# Mutating a nanobody against an archaeal DNA-binding protein

The site poses a problem of mixed chemistry: a binder must cover hydrophobic side chains across strands, helices and loops while accommodating the charged residues and polar backbone among them. The target is a DNA-binding protein, or possibly one domain of it, from a Candidatus Aenigmatarchaeota archaeon, and the binder is a 124-residue nanobody. All structures and effects are computed, not measured, with each effect drawn from a comparison of predicted interfaces.

Target sequence: MMKILLDTNFLIDLFRFKVDTTELVLHQLYTISPVVEELKALSSRKGKGSRYAKLALKLVEKINVIPCEGDADACLLKLAKDFAVATNDRELRKKLKEKNAKIIYLRAKKKVVL

Starting nanobody: QVKLEESGGGLVQAGGSLRLSCAASERIASNYAVAWFRQAPGAEREFVAVIWWDPPIPYYADSVKGRFTISRDNAKVTVYLQMNNLKREDTAVYFCAVARRGYDLTKPEEYDYWGQGTQVTVSS

This is the structural model for those sequences.
């Protein structure tokens, strides 16, 4: 059982692509306070993107939120030695690989790869 | 049930320092968070600082950042709040609290167990 930090775009993509989360929810799910702030900002916009952000916020209410100072990427990188990081962001994944962090991502926009 | 006992409060002159302790009655799980809140007379409880238990990740209210340091001792199951450069507006009852899970750990509603509080009074 892993501890998994969920980034903003990964959380949104779960709902945008109706991702099967069956295996993901067997793990301990976390996010960080900067990700919650990004979701809140996105949820206040108009369009389909705001709907997915609102759904992501509902999921986040059911998991642990670690308070962290700084921007989301910096916080995720800082915690990557202790947590797996769920993200499809190419630049963040590159930085995480440089730290030998465990990365969880979506393949074909729908399949969670653990 | 986690029982919490605060200590280390007292009277101190502005610019002085105090160290608060919060001893827990049993081990704190790695995914728990321990926080300090404070309450002045007639006010709502105000967030001061929180530490995620393991790994220990501290987070502070803006009003105390740079002056206060939260830390924990896993073996003693104790959380500390080192308060430096104390100001009159820091006068309050300080409460220790534990959250087993939290969405917004700056909100007192998120916390499951509370200590009785310890008085900190900062004089001119």
């Amino acid at each position: 059982m892993m501890k998994i930090l969920l980034d903003t775009n990964f959380l949104i993509d779960l709902f945008r692509f109706k991702v099967d989360t069956t295996e993901l929810v067997l793990h301990q799910l976390y996010t960080i306070s900067p990700v919650v702030e990004e979701l809140k900002a996105l949820s206040s916009r108009k369009g389909k993107g705001s709907r997915y952000a609102k759904l992501a916020l509902k999921l986040v209410e059911k998991i642990n939120v670690i308070p962290c100072e700084g921007d989301a990427d910096a916080c995720l990188l800082k915690l990557a030695k202790d947590f797996a990081v769920a993200t499809n962001d190419r630049e963040l994944r590159k930085k995480l690989k440089e730290k030998n962090a465990k990365i969880i991502y979506l393949r074909a926009k729908k399949k969670v790869v653990l | 049930q986690v029982k919490l006992e605060e200590s280390g409060g007292g009277l101190v002159q502005a610019g002085g320092s105090l160290r608060l302790s919060c001893a827990a009655s049993e081990r704190i799980a790695s995914n728990y968070a321990v926080a300090w809140f404070r309450q002045a007379p007639g006010a709502e409880r105000e967030f001061v600082a929180v530490i995620w238990w393991d790994p220990p990740i501290p987070y502070y209210a803006d009003s105390v950042k740079g002056r206060f340091t939260i830390s924990r001792d896993n073996a003693k199951v104790t959380v500390y709040l080192q308060m430096n450069n104390l100001k009159r507006e820091d006068t309050a009852v300080y409460f220790c609290a534990v959250a087993r899970r939290g969405y917004d750990l700056t909100k007192p509603e998120e916390y499951d167990y509370w200590g009785q509080g310890t008085q900190v009074t900062v004089s001119s």

Numbering runs sequentially along each chain rather than by an antibody scheme. Initially, the nanobody's CDR2 lies against target Tyr30, Asn64, Ile66 to Cys68, Leu79, Asp82 and Phe83, while CDR3 meets target Val36 and the stretch from Val60 to Pro67. Every mutation is in the nanobody and is made on the incumbent, the best design so far.

## G102P

When G102P is introduced, the predicted complex is far weaker. Gly102 in CDR3 hydrogen-bonds through its backbone to target Asn64 and to the backbone of target Val65, whereas the variant has no reliable pose. Proline lacks an amide hydrogen and restricts the backbone, which probably disrupts this pairing.

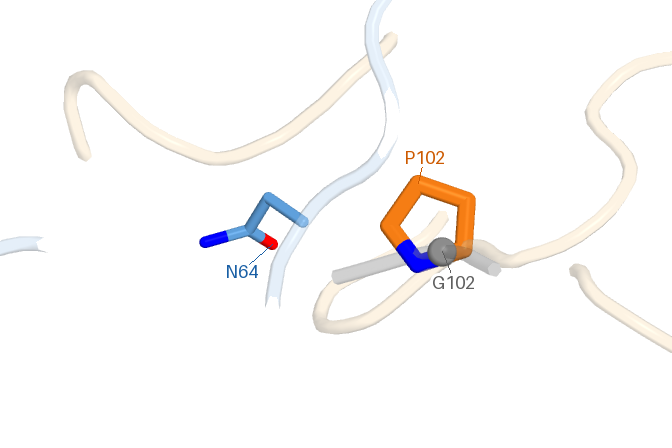
G102P beside target Asn64, with the old side chain gray, the new one orange and target residues blue. Throughout, dashed lines are the polar contacts of just the one model drawn; only those that persist from model to model count as bonds in the text.

## S30N

With S30N, predicted binding is essentially unchanged. Ser30 in CDR1 only grazes target Lys3, and Asn30 holds no steady contact. Small packing gains and losses elsewhere may offset each other, and Ser30 stays.

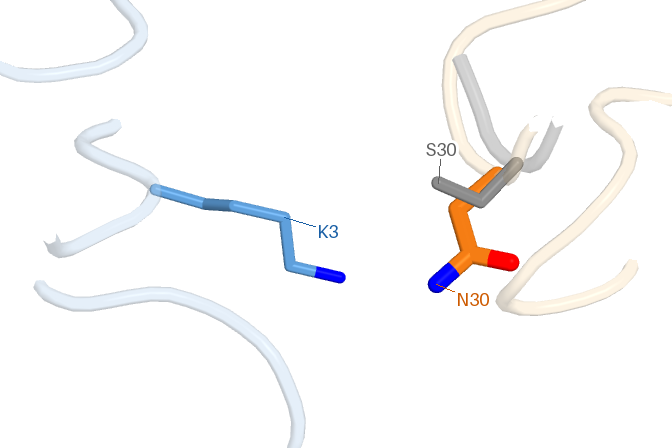
S30N near target Lys3.

## R101I

The R101I variant is predicted to bind far worse than the incumbent. Arg101 in CDR3 hydrogen-bonds to the backbone of target Glu61 and Lys62, at the end of a helix, and packs against Lys62. Isoleucine's side chain cannot donate such bonds, which may explain why no dependable pose emerges.

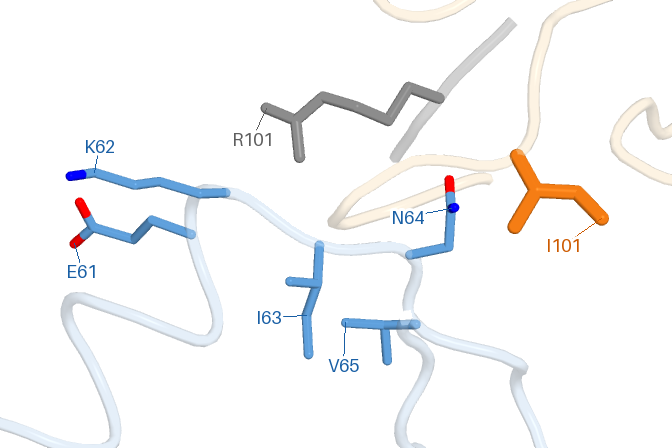
R101I with target residues Glu61 to Val65.

## P55Y

The P55Y variant is expected to bind much less tightly. Pro55 in CDR2 rests against target Asp82 and Phe83, but the tyrosine variant cannot be placed with confidence. The larger ring may not fit, or the loop may need proline's rigidity.

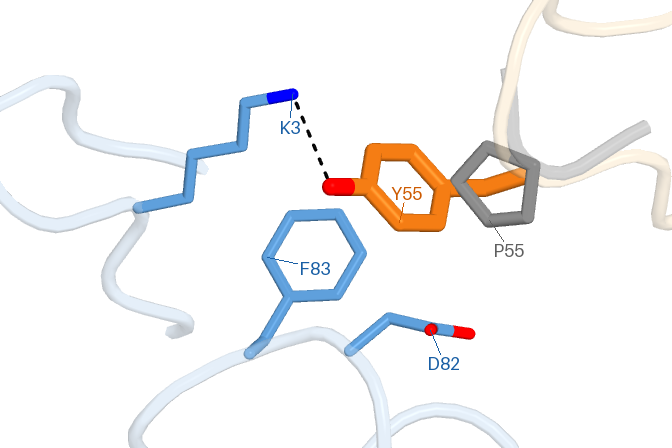
P55Y with target Lys3, Asp82 and Phe83.

## Y103F

The Y103F variant outperforms the incumbent in predicted binding. Both CDR3 rings pack against target Val36, Val60, Glu61 and Val65, so this largely hydrophobic patch plausibly prefers a ring without a hydroxyl to desolvate. Nanobody Tyr59 and Lys65 also gain packing against target Glu69, although Gly102 loses its bond to target Asn64. Y103F is carried forward.

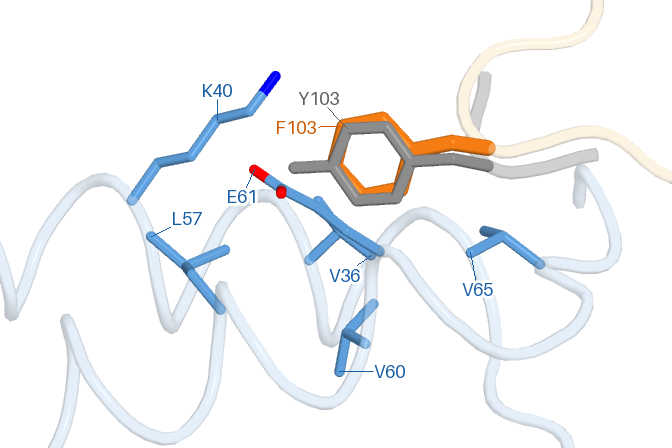
Y103F among target Val36, Lys40, Leu57, Val60, Glu61 and Val65.

## S30Q and L105I

Together, S30Q and L105I seem to leave predicted complex formation unaffected. Gln30 gains a hydrogen bond and packing with target Lys3, and Ile105 in CDR3 covers target Pro67 as leucine does. Other contacts are traded, with Trp52 and Tyr59 of the nanobody losing some packing. The incumbent is retained.

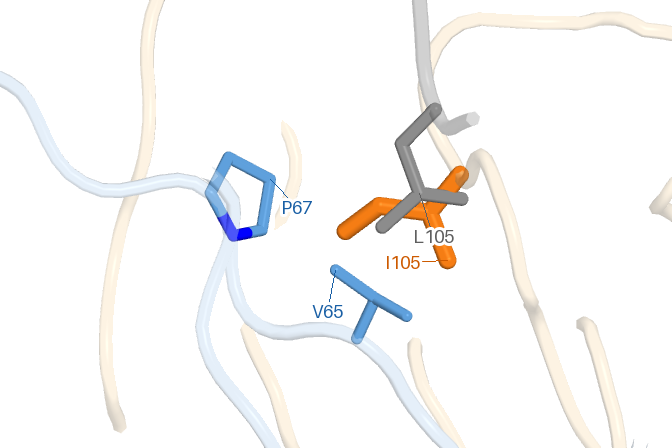
L105I beside target Val65 and Pro67.

## P55Y

When P55Y is introduced on the Phe103 background, the modelled complex is again far weaker. Proline's packing against target Asp82 and Phe83 gives way to an uncertain pose, so the CDR3 change does not rescue this mutation.

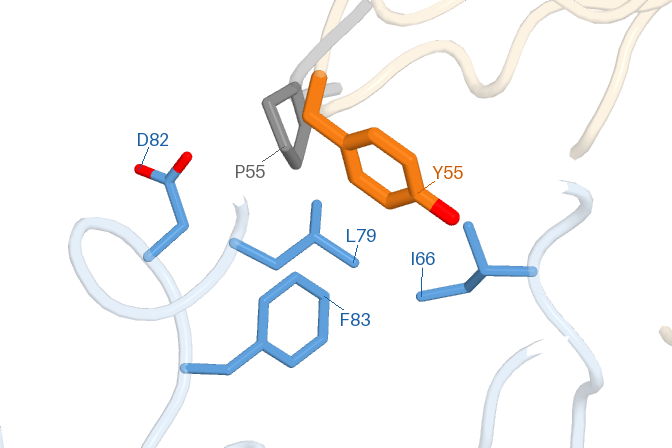
P55Y with target Ile66, Leu79, Asp82 and Phe83.

## R101M

With R101M, predicted binding is greatly weakened. In this incumbent, Arg101 hydrogen-bonds to the backbone of target Glu61 and Ile63. Methionine packs against target Lys62 and Ile63 but loses those bonds, suggesting that a long, flexible chain is insufficient without arginine's polar tip.

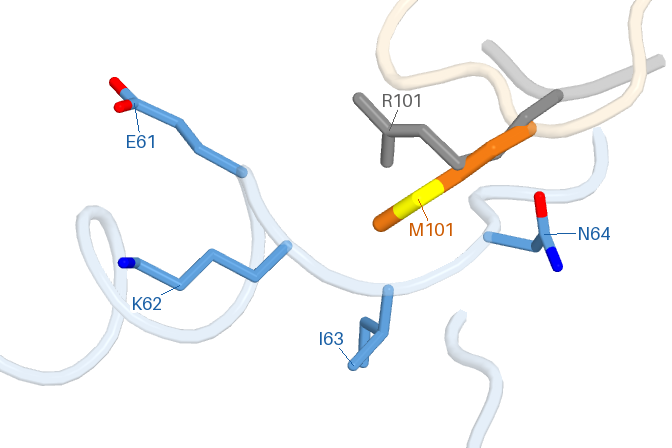
R101M with target Glu61, Lys62, Ile63 and Asn64.

## R100K

The R100K variant is predicted to bind better than the incumbent. Arginine and lysine at this CDR3 position both carry a positive charge and merely brush target Asn64, so the contacts do not explain the gain. R100K is carried forward.

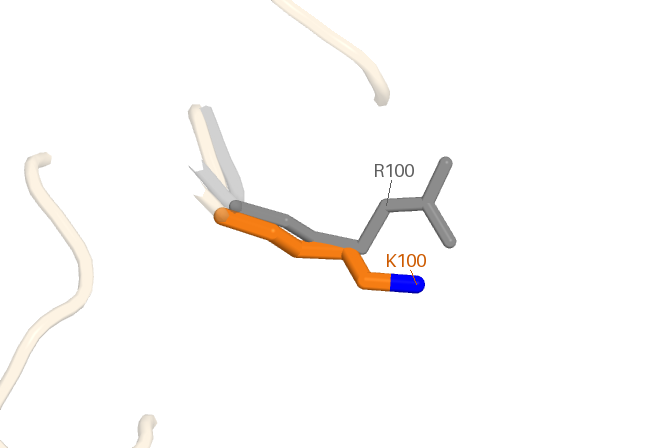
R100K, with no target residue close enough to be drawn.

## S30T

The S30T variant is expected to bind less tightly. Thr30 hydrogen-bonds to target Lys3, where serine has no steady contact, and the backbone of nanobody Asp54 also reaches that lysine. However, nanobody Val50 and Tyr59 lose packing against target Pro67 and Glu69, respectively, which may outweigh the additions. Ser30 stays.

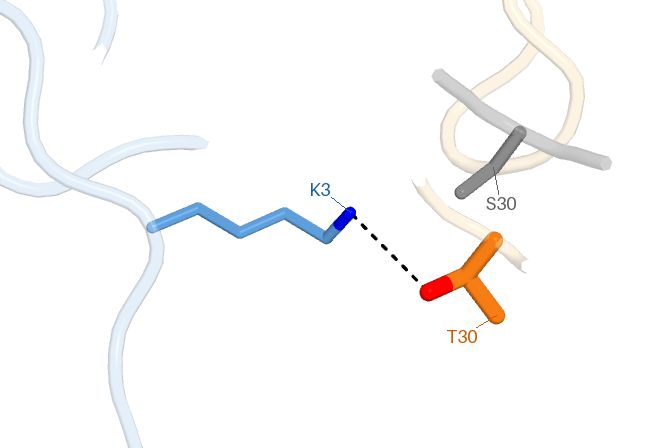
S30T near target Lys3.

## R101N and F103Y

The variant combining R101N and F103Y underperforms the incumbent in predicted binding. Asn101 only skims target Asn64, giving up arginine's backbone bonds and its packing against target Lys62. Tyr103 restores the hydroxyl and loses contact with target Val36. Both could contribute, and this variant does not separate them.

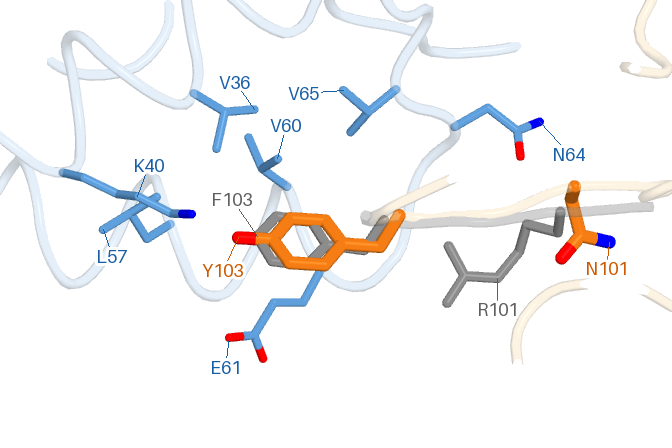
R101N and F103Y with target Val36, Lys40, Leu57, Val60, Glu61, Asn64 and Val65.

## G102S

Relative to the incumbent, G102S appears to strongly disfavor complex formation in the model. Serine keeps glycine's backbone pairing with target Val65 and adds hydrogen bonds to target Asn64 and Val65. Yet nanobody Arg101 and Val50 lose packing against target Lys62 and Pro67, respectively. Even a small side chain may strain the loop here, despite the extra bonds.

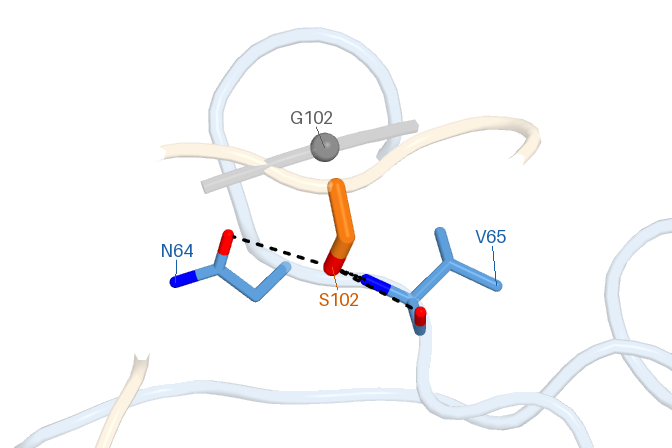
G102S beside target Asn64 and Val65.

## N31Y

When N31Y is introduced, the predicted complex is much weaker. Asn31 in CDR1 lightly touches target Tyr30 and Asn64, and the variant has no trustworthy pose. There may be too little room for an aromatic ring.

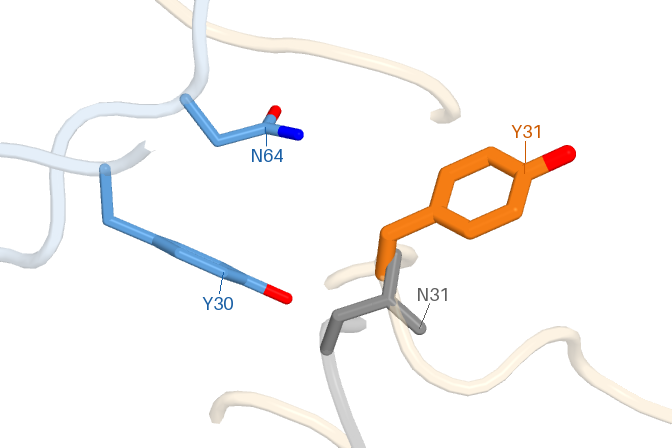
N31Y with target Tyr30 and Asn64.

## S30T and L105I

With S30T and L105I together, predicted binding is improved. Thr30 gains its hydrogen bond to target Lys3, and Ile105 keeps leucine's contact with target Pro67. Nanobody Asn31 now packs against target Gln28 and bonds through its backbone to target Asn64, and Asp54 bonds to target Lys3, while Val50 and Tyr59 lose some packing.

Because S30T alone is unfavorable on the same incumbent, L105I makes the difference in this pairing, perhaps by changing how the nanobody sits. L105I is never tested alone, so the need for Thr30 remains uncertain. Both mutations are carried forward.

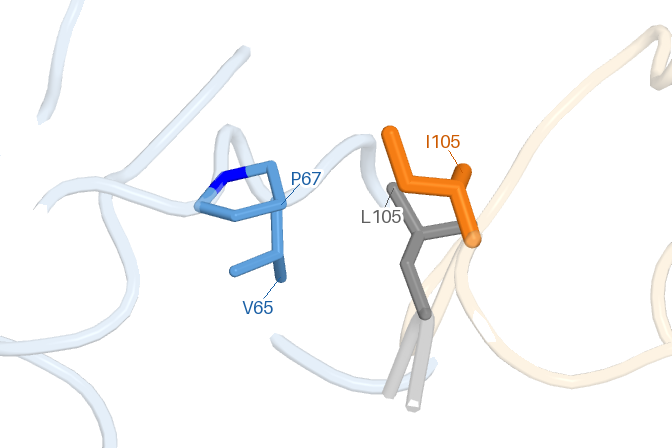
L105I against target Val65 and Pro67.

## P55T and Y59W

The variant with P55T and Y59W is predicted to bind far worse. In the incumbent's CDR2, Pro55 packs against target Lys3, Asp82 and Phe83, and Tyr59 against target Pro67. The variant lacks a reliable pose, and either the loss of proline or the bulk of tryptophan could be responsible.

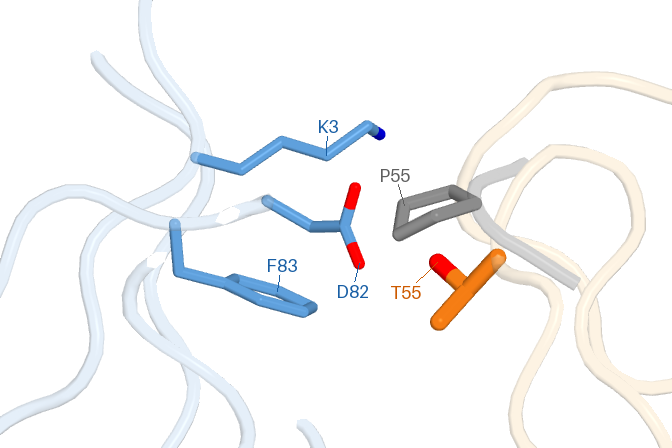
P55T, laid onto the earlier design's pose, with target Lys3, Asp82 and Phe83.

## I105D

The I105D variant is expected to bind much less tightly. Ile105 covers target Pro67, whereas the aspartate variant finds no dependable placement. Pressing a carboxylate against a nonpolar ring is probably costly.

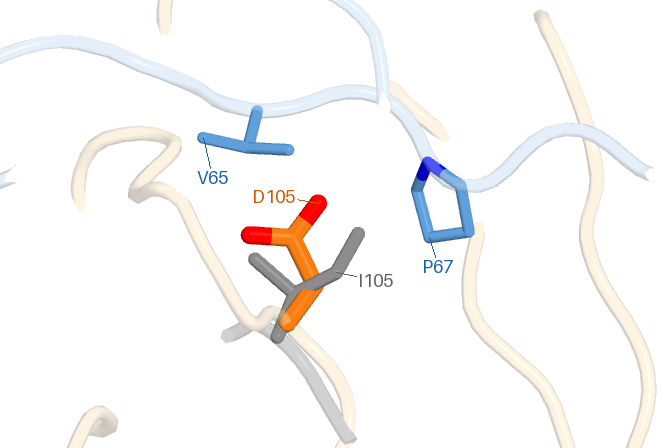
I105D, laid onto the earlier design's pose, with target Val65 and Pro67.

## D54A and R101N

The variant with D54A and R101N falls far short of the incumbent in predicted binding. Asp54 in CDR2 bonds through its backbone to target Lys3, while Arg101 bonds to the backbone of target Glu61 and packs against target Lys62. The variant's pose is uncertain. The loss fits the other Arg101 replacements, but D54A may also contribute.

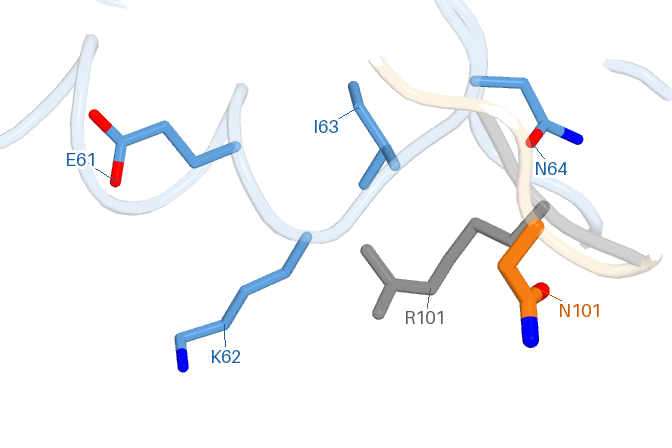
R101N, laid onto the earlier design's pose, with target Glu61, Lys62, Ile63 and Asn64.

## Final design

The best design carries S30T, R100K, Y103F and L105I. It is predicted to bind far better than the starting nanobody, with a confidently modelled interface.

Final nanobody: QVKLEESGGGLVQAGGSLRLSCAASERIATNYAVAWFRQAPGAEREFVAVIWWDPPIPYYADSVKGRFTISRDNAKVTVYLQMNNLKREDTAVYFCAVAKRGFDITKPEEYDYWGQGTQVTVSS

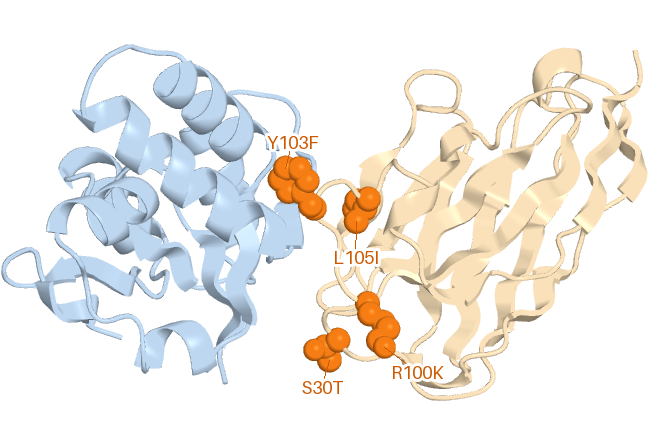
The final complex, with the target pale blue, the nanobody pale orange and the side chains that differ from the start shown as orange spheres.

## What the target wants from a binder

The predictions favor a CDR3 that satisfies exposed target backbone and covers the adjacent hydrophobic surface. Arg101 bonds near the helix end at target Glu61, and Gly102 pairs with target Val65. Phenylalanine is preferred to tyrosine at 103, against target Val36, Val60 and Val65, and an aliphatic residue at 105 suits target Pro67. Lys100 is favored for reasons the contacts leave open.

In the other loops, the predictions favor compact residues at nanobody positions 31 and 55, with Pro55 against target Asp82 and Phe83. Thr30 reaches target Lys3 but appears in an improved design only alongside Ile105. Nanobody Trp52 and Ile57 pack around target Ile66, Tyr59 meets target Pro67, and framework Lys65 forms a salt bridge with target Glu69, although none of these is mutated alone.

The predictions argue against nonpolar replacements for Arg101, proline or serine at 102, tyrosine at 31 or 55, and aspartate at 105. Added hydrogen bonds alone are a poor guide to predicted binding at this site.